# Designing a nanobody against a fungal ricin B lectin domain

A glutamate on a strand, its negative charge bordered by loops carrying glutamine and asparagine, marks the site considered here. It belongs to a ricin B lectin domain-containing protein from Collybiopsis luxurians FD-317 M1, and the binder was a nanobody (VHH). All structures and outcomes below were predicted by a model, and none was measured in an experiment.

Target sequence, possibly a single domain of the protein: MSPPAAGNYYIKNKASGYYVTSDGKDSSSTAVHTTKPNGDLDDKFVFNLRKGDSDQYFISANYSGANVPMCEIIQPGSTVIWTTNGQVFRILDAGPGLYNIRLLGENRFWYDDVASIQPFRTILLNTGRTGDACNWMLQAA

Starting nanobody: QVQLQESGGGLVQAGGSLRLSCAVSGITVSSAYMYWYRQAPGKQRELVAIITRGGGTDYADSAKGRFTISRDNTKNTVYLQMDNLKPEDTAVYYCNAVGKGEFYWGQGTQVTVSS

This is the structural model for those sequences.
Amino acid sequence: MSPPAAGNYYIKNKASGYYVTSDGKDSSSTAVHTTKPNGDLDDKFVFNLRKGDSDQYFISANYSGANVPMCEIIQPGSTVIWTTNGQVFRILDAGPGLYNIRLLGENRFWYDDVASIQPFRTILLNTGRTGDACNWMLQAA
Amino acid sequence: QVQLQESGGGLVQAGGSLRLSCAVSGITVSSAYMYWYRQAPGKQRELVAIITRGGGTDYADSAKGRFTISRDNTKNTVYLQMDNLKPEDTAVYYCNAVGKGEFYWGQGTQVTVSS
Repeated sequence: MSPPAAGNYYIKNKASGYYVTSDGKDSSSTAVHTTKPNGDLDDKFVFNLRKGDSDQYFISANYSGANVPMCEIIQPGSTVIWTTNGQVFRILDAGPGLYNIRLLGENRFWYDDVASIQPFRTILLNTGRTGDACNWMLQAA
Repeated sequence: QVQLQESGGGLVQAGGSLRLSCAVSGITVSSAYMYWYRQAPGKQRELVAIITRGGGTDYADSAKGRFTISRDNTKNTVYLQMDNLKPEDTAVYYCNAVGKGEFYWGQGTQVTVSS
């Protein structure tokens, strides 16, 4: 399985069915969330994957403005936040139509906490990639 | 303008050591994710070592236990200490920086390990 093509995507969690969103929360140093869309997916659910070397990508909101907010985890943090610096993440094949999103330099993966009942969930980090909470679907936007 | 300049390559006997340097301008090394890559003739470029903004390090299996990535924030320089060198370590070594939402590459430095 090849890494995904660079481009714009909706990023959906396999376990929760929630989508990564920039809805009203893409200020620097605030958490990146998932939510269940109310009807059709709008542009707040569109994320750009900009490819680096091999399986490495910047992940950013596809959002018009002076600064394009990017996803980053500032060590030793435990959640994904918005920054203007960004970092690359590894996007790894996790089975048919599924990917894991992993940190460089650490064996930690993005996951959506399916035990949470909150309508907006913070993207957390899990050691290892067991279970569908670490599996993400990339739907071309 | 971000610039990366590698140095310290050369010819060395198997079992020997080299220290590569990557002098960086236009970006602060402690604010970037810094990498060493290498490319042998006829092979794909491969990751060798990583140092994150927070100082965490990781290595390719072929480098573990022999190579050490480090940085000196006062000199804005990243290093690759390579010990117990083997002929299969022969390659052009590249410094790479990720920061300010961009990727930056140096020109590379040749390392040749003779048997």

Numbering runs sequentially along each chain rather than following an antibody scheme.

At the start, that glutamate, the target's E72, formed a salt bridge with the binder's R53 and a hydrogen bond with its Y33. CDR3 lay along the target's R50, F58 and N85, while the framework reached its D53 and Q56. Each trial mutated the best design so far, called the parent.

## Trial 1: G101P

With G101P in CDR3, predicted affinity fell sharply. The glycine's backbone had hydrogen-bonded to the target's R50 and to the backbone of its N85, whereas the proline variant could not be placed reliably. Proline lacks an amide hydrogen and restricts the backbone, and either property may have disrupted this close approach.

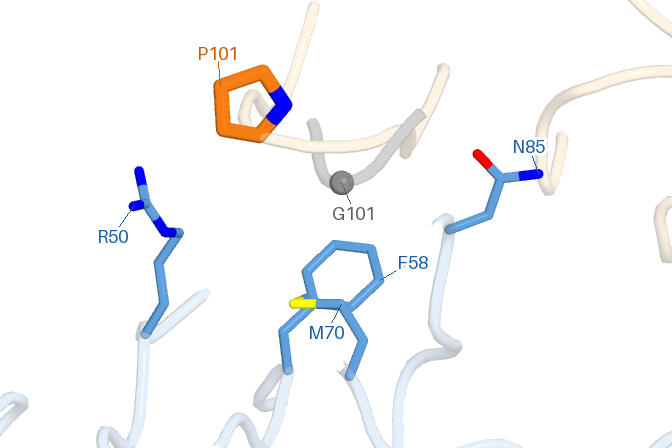
G101P beside the target's R50, F58, M70 and N85, with the old side chain gray, the new one orange and target residues blue. Each close-up shows one of several predicted models, with close polar atoms joined by dashes; the text goes by what most predictions agree on, which may be fewer bonds.

## Trial 2: T52N

T52N in CDR2 came out ahead in the prediction and was carried forward. Threonine had only grazed the target's Q75, but asparagine hydrogen-bonded to it. Its amide reaches farther and can both donate and accept hydrogen bonds, which plausibly suited a glutamine partner.

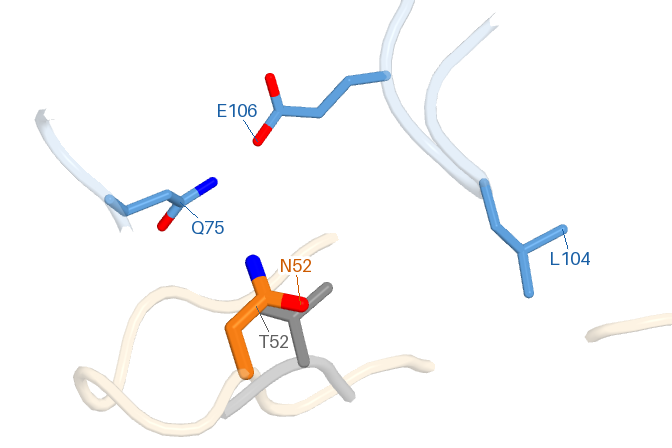
T52N with the target's Q75, L104 and E106.

## Trial 3: R53Q

R53Q, also in CDR2, made the nanobody much less likely to bind, by the model. Arginine had paired with the target's E72 while resting against and hydrogen-bonding to its N85. With glutamine, no dependable complex emerged, suggesting that a shorter, neutral side chain could not replace the salt bridge.

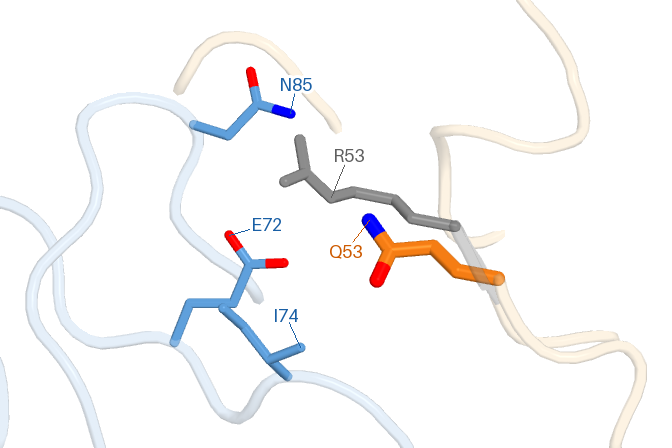
R53Q near the target's E72, I74 and N85.

## Trial 4: R53Y/K100R

The pair R53Y/K100R was predicted to be very harmful, and the binder's position became uncertain. Tyrosine removed the charge facing the target's E72. In CDR3, K100 had bonded to the target's N85 through its backbone, which arginine could in principle also do. The lost salt bridge was thus the likelier cause, although the mutations were not separated.

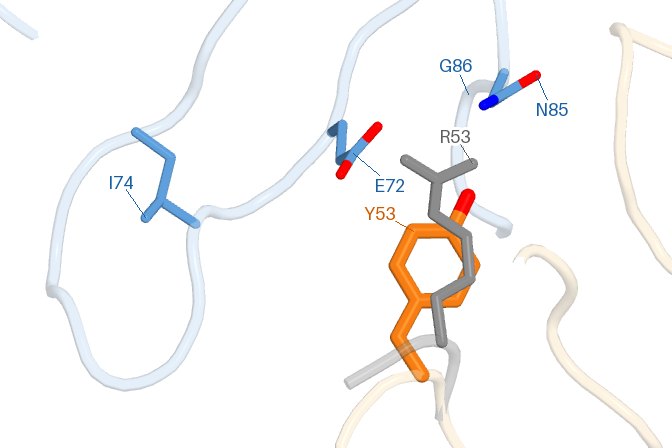
R53Y among the target's E72, I74, N85 and G86.

## Trial 5: Y33L

Predicted affinity dropped steeply with Y33L in CDR1. Tyrosine had lain against the target's E72 and Q87, hydrogen-bonding to E72 and to the backbone of I73. Leucine offers neither a hydroxyl nor a flat ring, which may be why the model found no convincing placement.

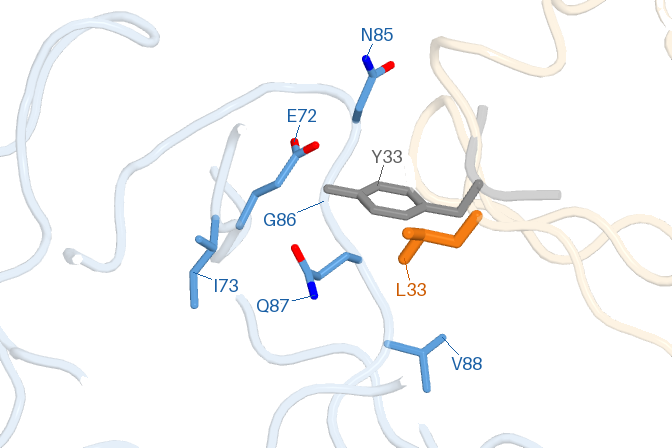
Y33L with the target's E72, I73, N85, G86, Q87 and V88.

## Trial 6: R53Y/K100L

R53Y/K100L finished far behind the parent in the prediction. The parent had engaged the target's E72 and N85 through R53, and N85 again through the backbone of K100, but the variant had no trustworthy binding geometry. Every replacement of R53 had now fared badly, consistent with a need for its positive charge, though leucine's share remained unknown.

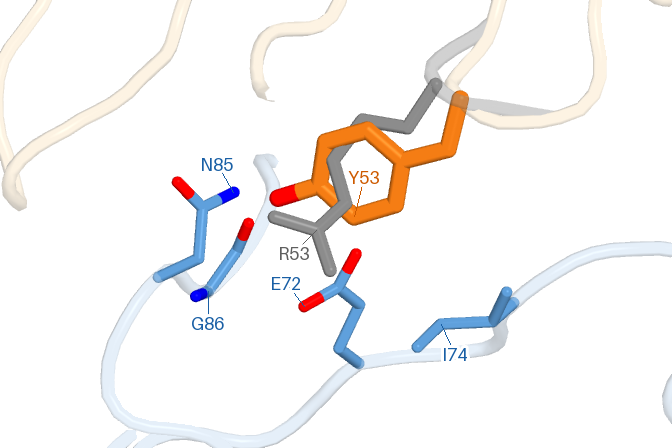
R53Y laid onto the earlier design's pose, near the target's E72, I74, N85 and G86.

## Trial 7: D58Y

D58Y in CDR2 raised predicted affinity and joined T52N in the parent. Aspartate had scarcely met the target's G105 and E106. Tyrosine lay against the target's Q75 and E106 and hydrogen-bonded to both, although the binder's L47 lost contact with the target's L104. The gain may have come from covering more surface and removing a negative charge near E106.

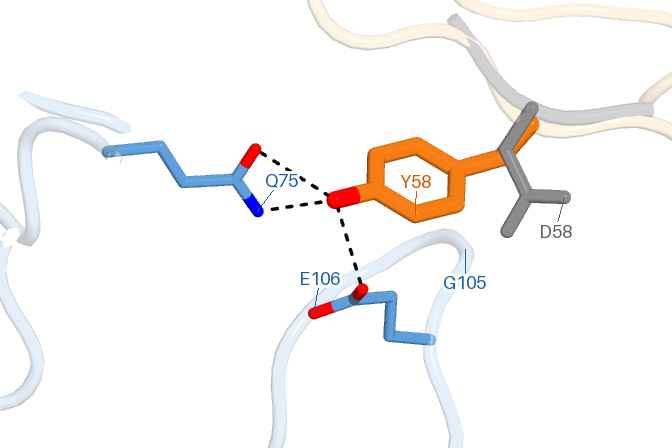
D58Y beside the target's Q75, G105 and E106.

## Trial 8: G99K

The model judged binding much less likely after G99K in CDR3. Glycine and lysine each only brushed the target's N85, so the contacts did not explain the loss. One possibility is that the loop needed glycine's backbone freedom.

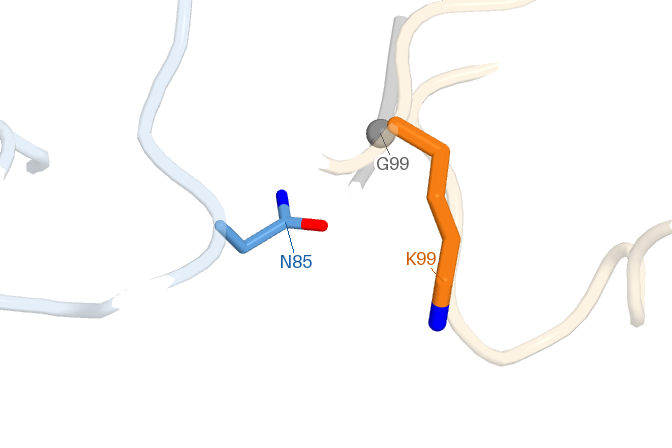
G99K next to the target's N85.

## Trial 9: Y35F/F103M

Y35F/F103M brought a large fall in predicted affinity. Y35 in CDR1 had rested on the target's L104, and F103 in CDR3 on its G52 and F58. The variant, lacking a hydroxyl at one position and a ring at the other, could not be positioned with confidence. This trial could not show which loss mattered.

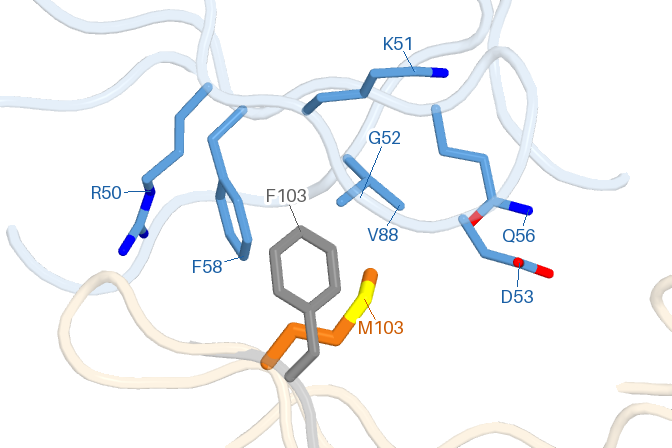
F103M with the target's R50, K51, G52, D53, Q56, F58 and V88.

## Trial 10: Y33R

Y33R was predicted to do serious harm. Tyrosine's contacts with the target's E72, I73 and Q87 gave way to an uncertain complex. Arginine might seem a natural partner for glutamate, but the binder's R53 already served that role. Taken with Y33L, the result suggested a need for tyrosine's combination of ring and hydroxyl.

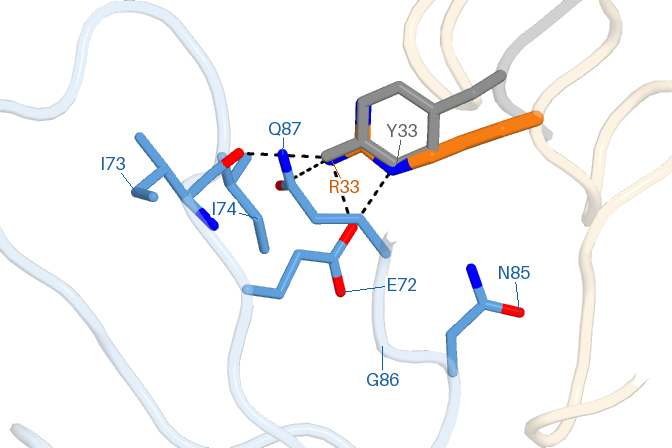
Y33R amid the target's E72, I73, I74, N85, G86 and Q87.

## Trial 11: I50A/N52F

In the prediction, the CDR2 pair I50A/N52F came out behind. Alanine gave up isoleucine's contact with the target's L104, which the binder's L47 now touched. Phenylalanine leaned on the target's Q75 and G105, whereas asparagine had only skimmed Q75 in this parent. The added contacts apparently did not repay the loss of isoleucine's bulk, asparagine's polarity, or both.

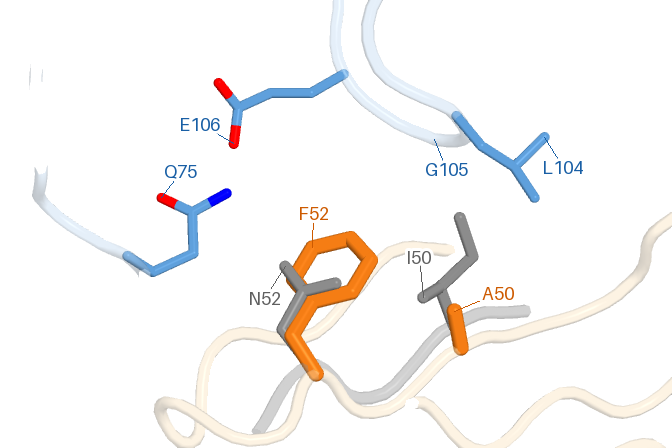
N52F and I50A with the target's Q75, L104, G105 and E106.

## Trial 12: G56N

G56N in CDR2 lowered predicted affinity. Glycine had made no lasting contact, while asparagine gained a hydrogen bond to the target's Q75, so contacts alone could not account for the result. A surface hydrogen bond competes with water and may not have offset a cost to the loop's shape.

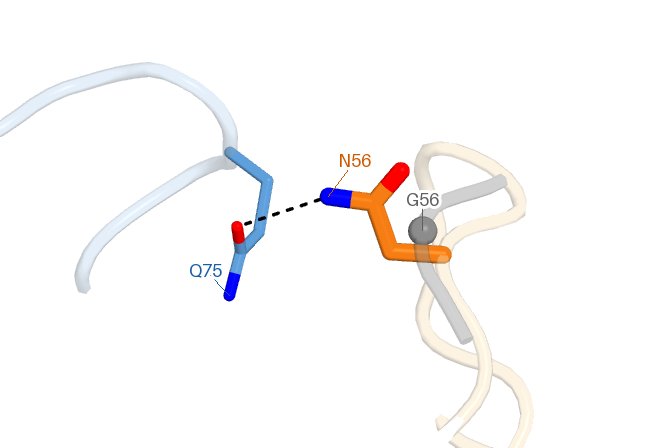
G56N near the target's Q75.

## Trial 13: Y58R

Y58R left the nanobody less likely to bind, by the model. Arginine lay against the target's E106 and formed a salt bridge with it, and the binder's L47 regained the target's L104. However, tyrosine's contact and hydrogen bond with the target's Q75 disappeared. With both aspartate and arginine behind it, a broad polar ring seemed to suit this position better than either charge.

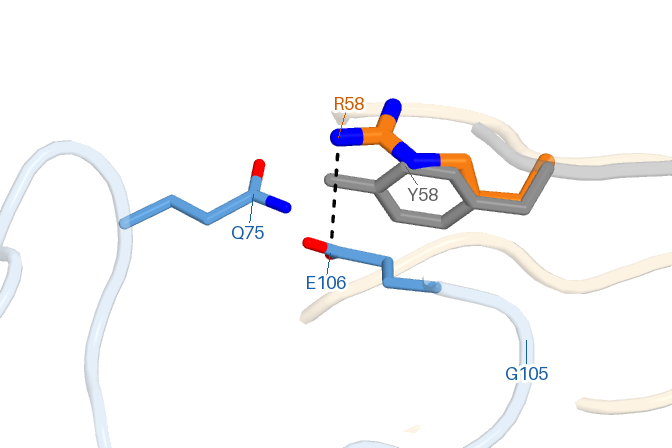
Y58R with the target's Q75, G105 and E106.

## Trial 14: K100R/F103M

Predicted affinity rose with K100R/F103M in CDR3, and both mutations entered the parent. Arginine preserved the backbone hydrogen bond to the target's N85. Methionine kept phenylalanine's contacts with the target's G52 and F58 and also reached V88, perhaps because a flexible chain fitted this hydrophobic patch better.

Neither mutation was tested alone, so the credit belonged to the pair. Their acceptability here did, however, point toward R53Y and Y35F as the likelier liabilities in trials 4 and 9.

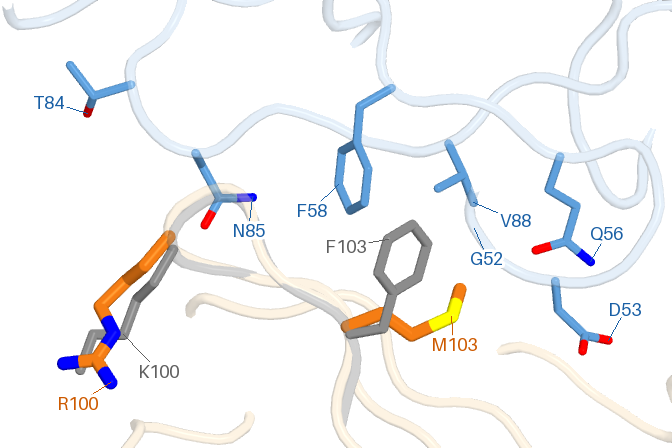
F103M and K100R with the target's G52, D53, Q56, F58, T84, N85 and V88.

## Trial 15: N52D

N52D was predicted to be harmful. Asparagine's hydrogen bond to the target's Q75 dwindled to a marginal touch. The binder's R53 also stopped lying against the target's E72, while its L47 picked up the target's L104. Aspartate has nearly the same shape as asparagine, so the likely problem was its negative charge or its inability to donate a hydrogen bond.

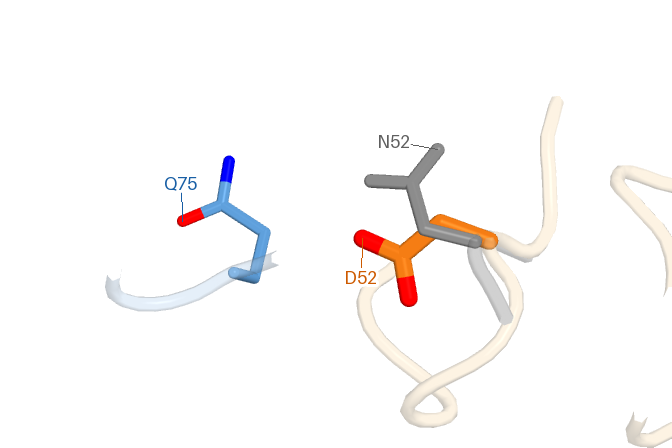
N52D beside the target's Q75.

## Trial 16: Y33R/N52T

Y33R/N52T fell far behind in the prediction. This time R33 formed a salt bridge with the target's E72, hydrogen-bonded to its I73 backbone and Q87, and lay against Q87. Yet neither R33 nor R53 nestled against E72 as the parent's residues had, and the return to threonine lost the bond to the target's Q75. Both substitutions had been the poorer choice in single-mutation comparisons, so both probably contributed.

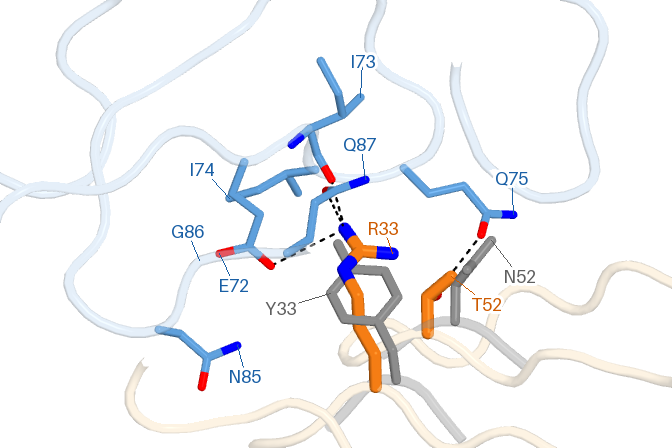
Y33R and N52T with the target's E72, I73, I74, Q75, N85, G86 and Q87.

## Trial 17: Y33K/Y58H

With Y33K/Y58H, predicted affinity declined greatly. Lysine formed a salt bridge with the target's E72 and hydrogen-bonded to its I73 backbone and Q75, but lost tyrosine's contact with Q87. Histidine met the target's Q75 and P76, whereas Y58 in this parent had rested on G105.

The wider interface also shifted. The binder's Y37 and L47 gained contacts along the target's L104 to E106, while its Y35 left L104. The framework bonds from Y37 and R45 to the target's Q56 and D53 vanished. This suggested a less favorable seating of the whole nanobody, for which neither mutation could be singled out.

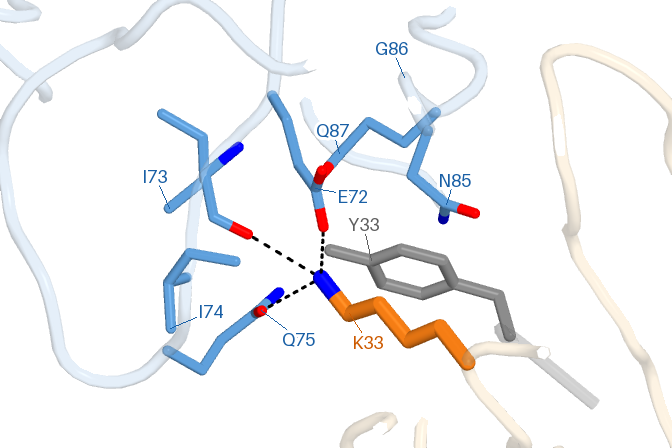
Y33K among the target's E72, I73, I74, Q75, N85, G86 and Q87.

## The final design

The best design was that of trial 14, carrying T52N/D58Y/K100R/F103M. It came out far ahead of the start in the prediction, with a confidently modelled interface.

Final nanobody: QVQLQESGGGLVQAGGSLRLSCAVSGITVSSAYMYWYRQAPGKQRELVAIINRGGGTYYADSAKGRFTISRDNTKNTVYLQMDNLKPEDTAVYYCNAVGRGEMYWGQGTQVTVSS

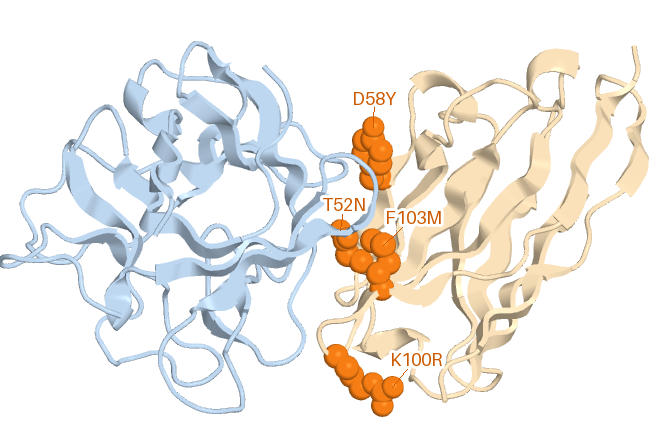
The final complex, with the target pale blue, the binder pale orange and side chains that differ from the start as orange spheres.

## What this target wants from a binder

Around the target's E72, the predictions favored tyrosine at binder position 33 and arginine at 53. Every replacement tried at either position fared much worse, even when it made a salt bridge of its own.

Along the target's Q75, G105 and E106, they favored a neutral amide at binder position 52 and tyrosine at 58, although that ring's exact contacts varied between parents. The binder's Y35 and I50 covered the target's L104 and appeared worth keeping, on evidence from paired mutations only.

In CDR3, the model preferred glycines at 99 and 101, with the backbone of 100 and 101 bonding to the target's N85. Arginine at 100 together with methionine at 103 did best, the latter covering the target's G52, F58 and V88. Other binder contacts were never varied: V98 with the target's F58 and Q87, E102 with R50, Y37 with Q56, and R45 and W105 with D53.

The predictions argued against replacing the glycines at binder positions 56, 99 and 101, placing aspartate at 52 or 58, and trading an interface tyrosine for a positive charge merely because a glutamate lay nearby.